Designing a minibinder against acyl carrier protein

The target is acyl carrier protein from Bacillales.

Target sequence: MNETIINEIKNTLMELKVLNLRIDEINPEQEIIYYGIQSVHFIQLIVKLETKYNIEFDDEVLHINKLSTVNKIAMYIEKKLDGENSIQIS

Starting binder sequence: SREEQIEYDKALLPKVRRVKKVLKKERKEVQKLIKEKPSEEDEELEKEITKYLSDFDKLEKEIEEELKELLN

Every structure and binding outcome here is a computed prediction, and none comes from a measurement.

1. Variant E48Q is predicted to lower affinity relative to the starting binder, which serves as the first working design. Position 48 lies in helix 2 of the binder, and neither glutamate nor glutamine makes a lasting contact with the target there. The substitution removes a negative charge while keeping nearly the same shape, but the contacts do not explain the loss. Glu48 stays.

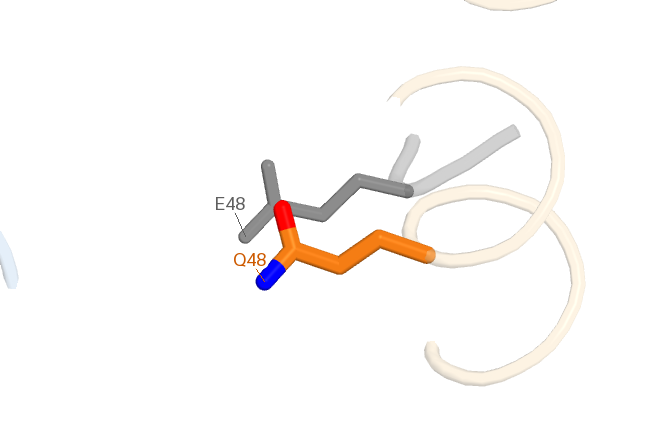
Close-up of E48Q, with the old side chain in gray and the new one in orange; target residues, blue in these close-ups, are too distant to appear here. Each close-up shows one of several predicted models, with close polar atoms joined by dashes; the text goes by what most predictions agree on, which may be fewer bonds.

2. Following V19I, the binder is expected to bind more weakly than the working design. Val19, in helix 1, rests against Ile43 of the target. Isoleucine, larger by one carbon, meets the target's Leu62 instead, while the binder's Tyr52 settles against target Ser39. Giving up the Ile43 contact may cost more than these additions return: even a conservative substitution can change a side chain's partner. Val19 is kept.

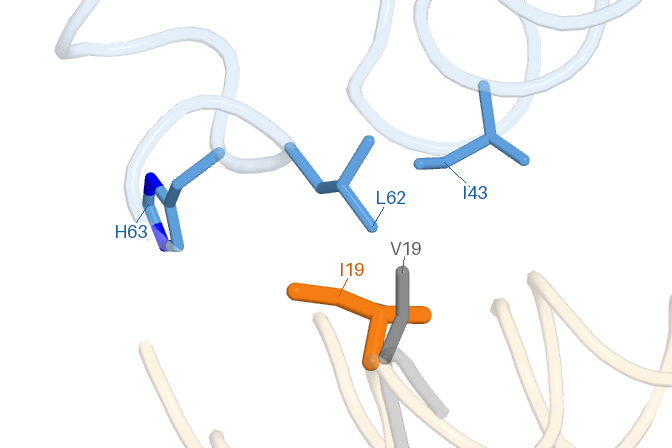
Close-up of V19I with target residues Ile43, Leu62 and His63.

3. Per the model, F56M moves binding downward. Phe56, in binder helix 2, covers the target's Ser39, Val40 and Ile43, and methionine reaches the same residues. Elsewhere, binder Val22 meets target Asp59, and binder Tyr52 touches target Ser39 and hydrogen-bonds to the backbone of target Leu62, but binder Val19 leaves Ile43. A flexible chain probably fills this site less well than a rigid, flat ring. The working design keeps Phe56.

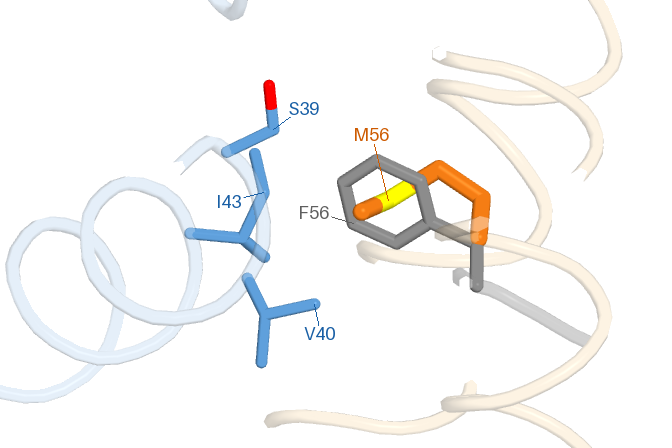
Close-up of F56M with target residues Ser39, Val40 and Ile43.

4. For the F56E variant, predicted binding is far weaker than that of the working design. The ring that lies across the target's Ser39, Val40 and Ile43 gives way to a carboxylate, and the binder can no longer be placed reliably on the target. A likely reason is that burying a charge against a largely nonpolar patch strips away its water with little compensation. The substitution is dropped.

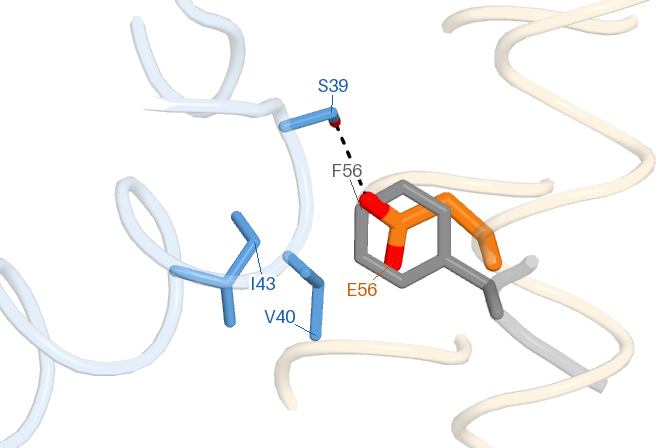
Close-up of F56E with target residues Ser39, Val40 and Ile43.

5. If L59Y is applied, computed binding stays about flat. Leu59, in binder helix 2, touches the target's Val40. Tyrosine preserves that contact and also lies against target Gln44, forming a hydrogen bond with it. In addition, binder Lys15 gains a salt bridge to target Glu56, and binder Leu23 meets target His63. These additions bring no clear benefit, perhaps because new polar interactions partly replace ones already made with water. Leu59 remains.

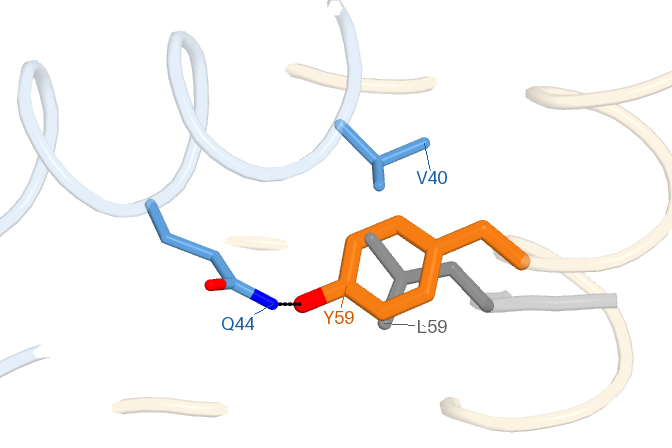
Close-up of L59Y with target residues Val40 and Gln44.

6. Variant L12W is predicted to lower affinity sharply. Leu12, in binder helix 1, sits against Ile43, Gln44 and Val47, which lie together on one face of a target helix. With tryptophan, the prediction yields no dependable arrangement of the two proteins, so its contacts cannot be read. The double ring is hydrophobic, but it is plausibly too bulky for the space that leucine occupies. Leu12 is retained.

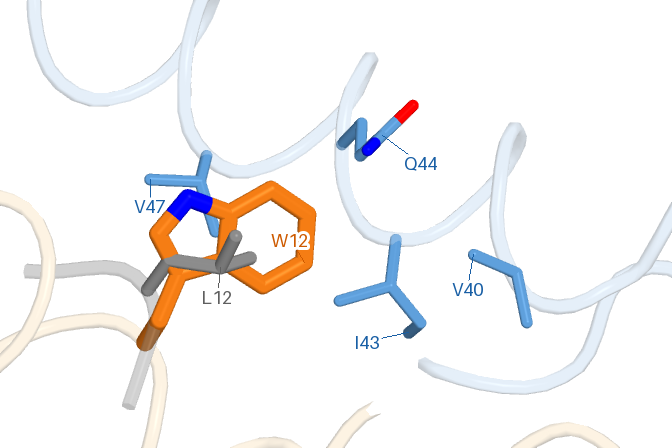
Close-up of L12W with target residues Val40, Ile43, Gln44 and Val47.

7. Following L12Q, the binder is modelled as binding much more weakly. Whereas leucine contacts the target's Ile43, Gln44 and Val47, glutamine keeps only Val47. The binder's Tyr8, a helical turn away, also loses its hydrogen bond to the backbone of target Gln44. Glutamine is close to leucine in size, which suggests that its polar amide suits this surface poorly and that the disturbance spreads to a neighbor. The working design is unchanged.

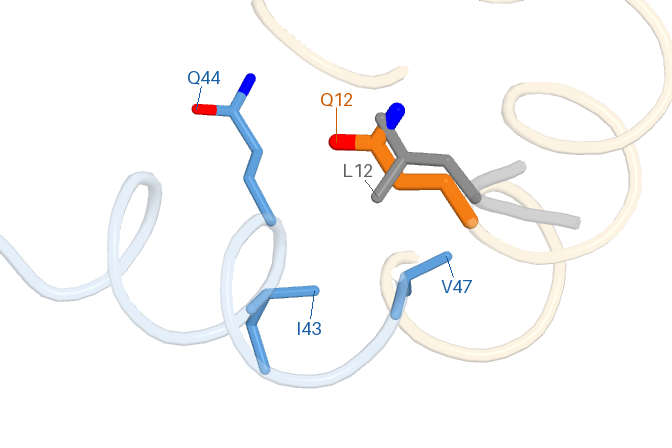
Close-up of L12Q with target residues Ile43, Gln44 and Val47.

8. Per the model, binding after L12V moves steeply downward. Leucine's fit against the target's Ile43, Gln44 and Val47 gives way to a complex too uncertain to interpret. Valine is nonpolar too, but it is shorter, branches next to the backbone and is less favorable in a helix. The inference is that this position needs reach and shape as well as hydrophobicity. Leu12 stays in place.

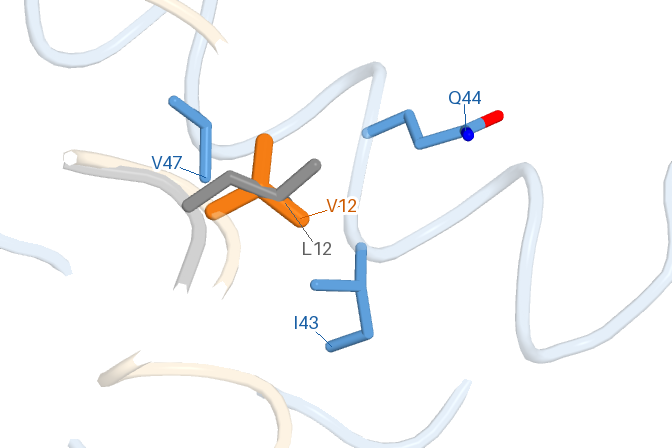
Close-up of L12V with target residues Ile43, Gln44 and Val47.

9. For the F56Y variant, predicted binding is roughly on par with that of the working design. Tyrosine keeps phenylalanine's contacts with the target's Ser39, Val40 and Ile43, and adds packing and a hydrogen bond with target His63. On the binder's other helix, Lys15 gains a salt bridge to target Glu56, Val16 meets Ile43, and Val19 meets His63. The shared aromatic ring appears to do the useful work, with little net gain from the hydroxyl. Phe56 is carried forward.

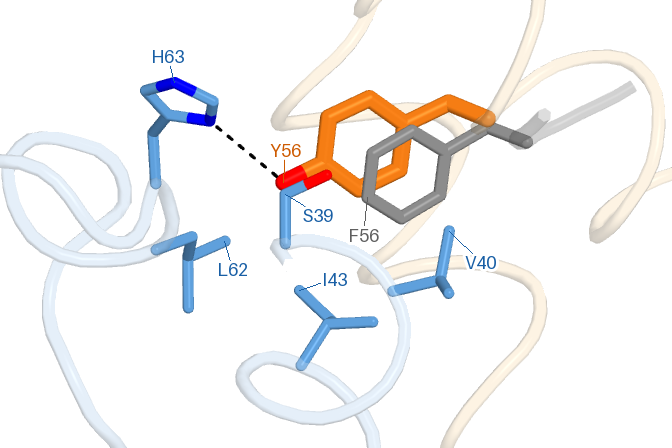
Close-up of F56Y with target residues Ser39, Val40, Ile43, Leu62 and His63.

10. If Y52D is applied, binding is expected to go up by a large margin. Tyr52, in binder helix 2, only grazes the target's Ser39, whereas aspartate forms a hydrogen bond with it. The binder's Leu59 also gains contact with target Gln44. Ser39 lies near the start of a target helix, where a negative charge is often favorable, so a short hydrogen-bond acceptor probably suits this spot better than a bulky ring. The Y52D variant becomes the working design.

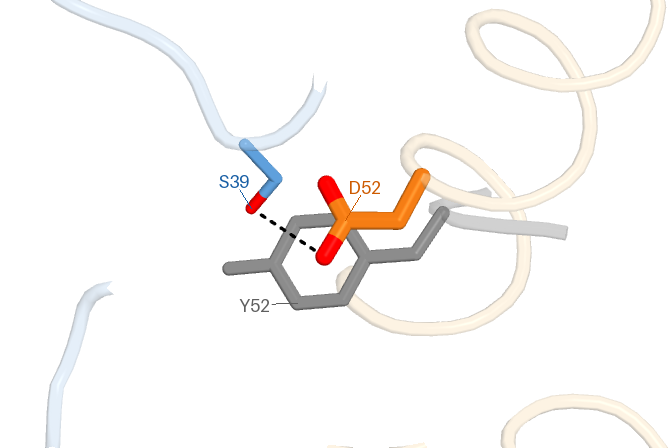
Close-up of Y52D with target residue Ser39.

11. Variant K21I is predicted to roughly preserve the affinity of the working design, which now carries Asp52. Position 21 is in binder helix 1, and neither lysine nor isoleucine engages the target consistently from there. Exchanging a charged side chain for a hydrophobic one is a large chemical change, but it presumably matters little here because it falls outside the contact surface. Lys21 is kept.

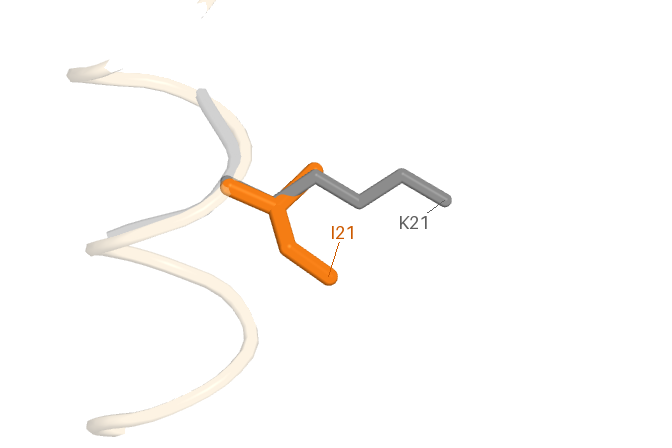
Close-up of K21I, with no target residue near enough to be drawn.

12. Following V22L, the binder is predicted to bind more strongly. Val22, in helix 1, has no persistent contact with the target, but the longer leucine reaches the target's Asp59 and rests against it. Leucine cannot pair with the charge, so the benefit probably comes from added packing at the edge of the interface. Its greater preference for helices may also help. V22L joins Y52D in the working design.

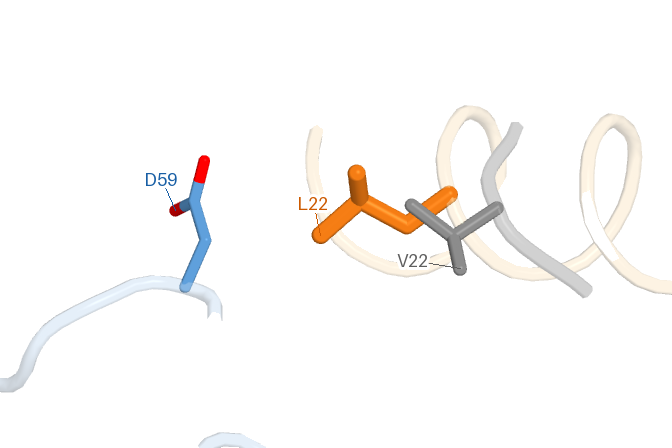
Close-up of V22L with target residue Asp59.

13. Per the model, F56L moves binding downward relative to this new working design. The binder's Phe56 spans Ser39, Val40 and Ile43 of the target, while leucine touches only Val40. Read alongside the methionine, glutamate and tyrosine variants, this suggests that nonpolar character alone is insufficient and that the patch favors the broad face of an aromatic ring. Phe56 stays.

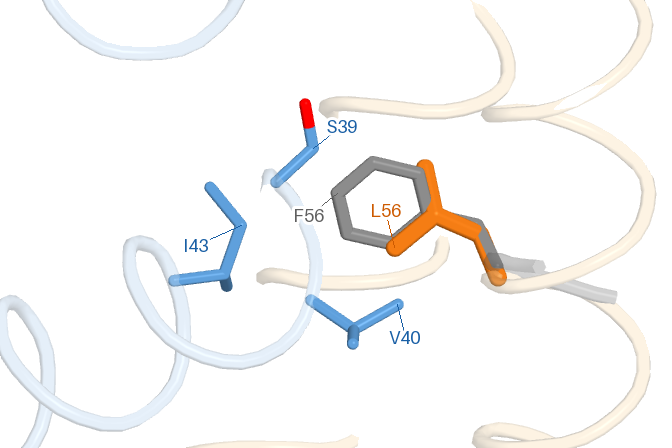
Close-up of F56L with target residues Ser39, Val40 and Ile43.

14. For the L12Y variant, computed binding is far weaker than that of the working design. The binder's Leu12 still fits against the target's Ile43, Gln44 and Val47, and with tyrosine in its place no trustworthy bound structure emerges. As with tryptophan, a large, rigid ring may keep the helices from seating together. Asp52 and Leu22 do not appear to make this position more forgiving, and the substitution is set aside.

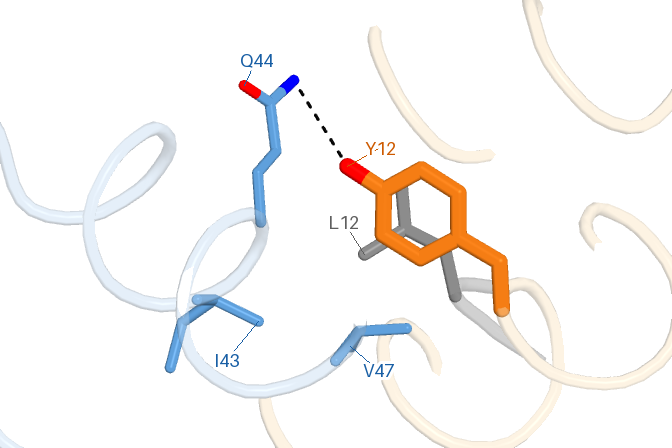
Close-up of L12Y with target residues Ile43, Gln44 and Val47.

15. If R18A is applied, predicted binding goes down. Arg18, in binder helix 1, forms a salt bridge with the target's Asp59, while the short, uncharged alanine finds no regular partner. Nearby contacts disappear as well: binder Val19 leaves target Leu62, and binder Leu22 leaves Asp59. The salt bridge may therefore help hold this whole stretch of helix against the target. Arg18 is retained.

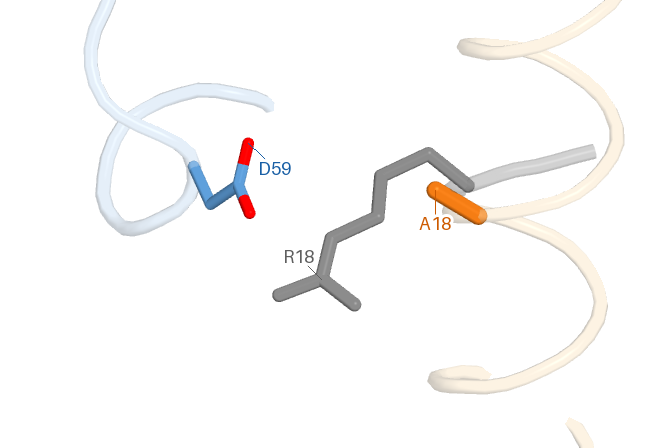
Close-up of R18A with target residue Asp59.

16. Variant L12K is predicted to lower affinity greatly. Lysine replaces the binder leucine that lies against the target's Ile43, Gln44 and Val47, and the placement of the binder becomes too doubtful to assign contacts. Although lysine has a hydrocarbon stem, it is unbranched and ends in a positive charge, and both features probably suit a close, mostly nonpolar fit poorly. The working design keeps Leu12.

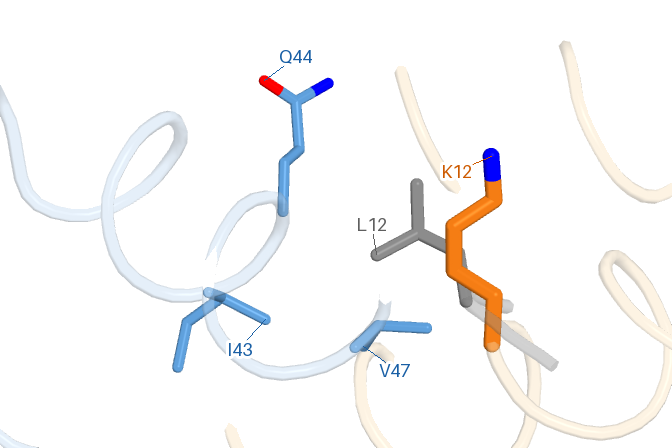
Close-up of L12K with target residues Ile43, Gln44 and Val47.

17. Following R18Y, the binder is expected to bind more weakly. Tyrosine lies against the target's Asp59 and Leu62, and binder Asp55 gains contact with target Val40, but arginine's salt bridge to Asp59 is gone. As with alanine, the binder's Val19 loses Leu62 and its Leu22 loses Asp59. Since a small and a large neutral residue share these losses, the charge pair seems to supply something that packing does not replace. Arg18 stays.

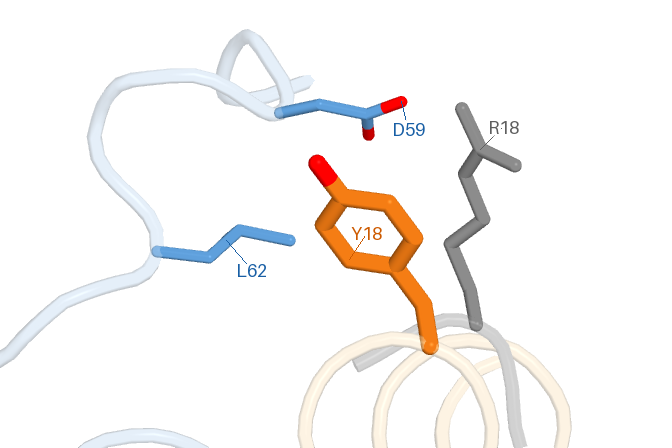
Close-up of R18Y with target residues Asp59 and Leu62.

18. Per the model, binding after K15E moves far downward. Lys15, in binder helix 1, lays its side chain against the target's Val47 and Leu62 and forms a salt bridge with target Glu50. Glutamate keeps only Val47, and the binder's Val19 and Leu22 part from target Leu62 and Asp59, respectively. Reversing the charge likely turns attraction into repulsion in this acidic region, loosening the adjoining helical turns. Lys15 is kept.

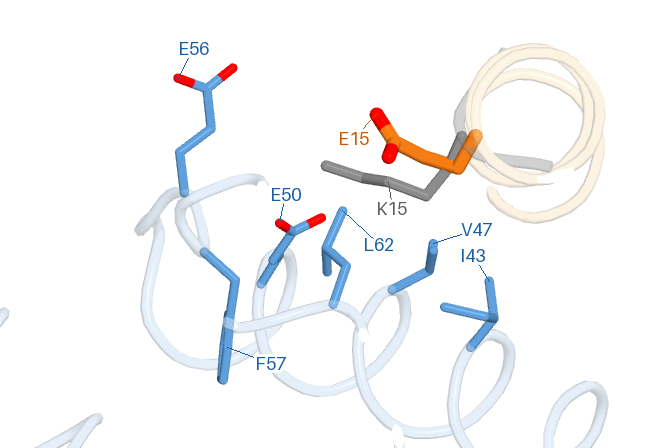
Close-up of K15E with target residues Ile43, Val47, Glu50, Glu56, Phe57 and Leu62.

The best design overall carries Y52D and V22L. It is predicted to bind far more strongly than the starting binder, and its interface is modelled with confidence.

Final binder sequence: SREEQIEYDKALLPKVRRVKKLLKKERKEVQKLIKEKPSEEDEELEKEITKDLSDFDKLEKEIEEELKELLN

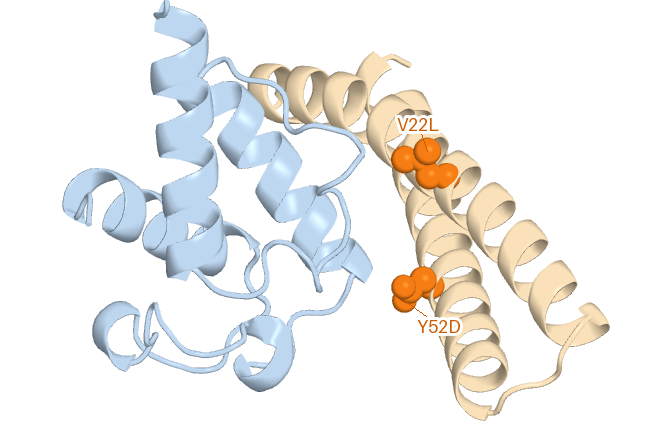
The whole final complex, with the target in pale blue, the binder in pale orange, and the binder's substituted side chains, Leu22 and Asp52, as orange spheres.

The predictions favor a binder that fits closely over the target helix bearing Val40, Ile43, Gln44 and Val47. Binder position 12 calls for leucine, since the smaller, aromatic, polar and charged replacements tried all bring large predicted losses. Position 56 calls for an aromatic ring, with phenylalanine and tyrosine about equal, and position 19 favors valine over isoleucine. Position 59 accepts leucine or tyrosine. The binder's Tyr8 contacts target Val47 and Lys48 and hydrogen-bonds to the Gln44 backbone, although no variant tests its importance.

Around this core, the predictions favor matched polar partners. On the binder, Asp52 hydrogen-bonds to target Ser39, while the positive Lys15 and Arg18 pair with target Glu50 and Asp59, and leucine at position 22 extends the packing to Asp59. The changes to avoid are placing a charge at binder position 12 or 56, altering the shape of Leu12, removing the ring at 56, reversing the charge at 15 and removing it at 18. Away from the interface, Glu48 is favored over glutamine for reasons the contacts do not reveal. Extra contacts alone do not ensure better predicted binding, and the gains here come from adding a suitable side chain at the rim while leaving the core and its flanking salt bridges intact.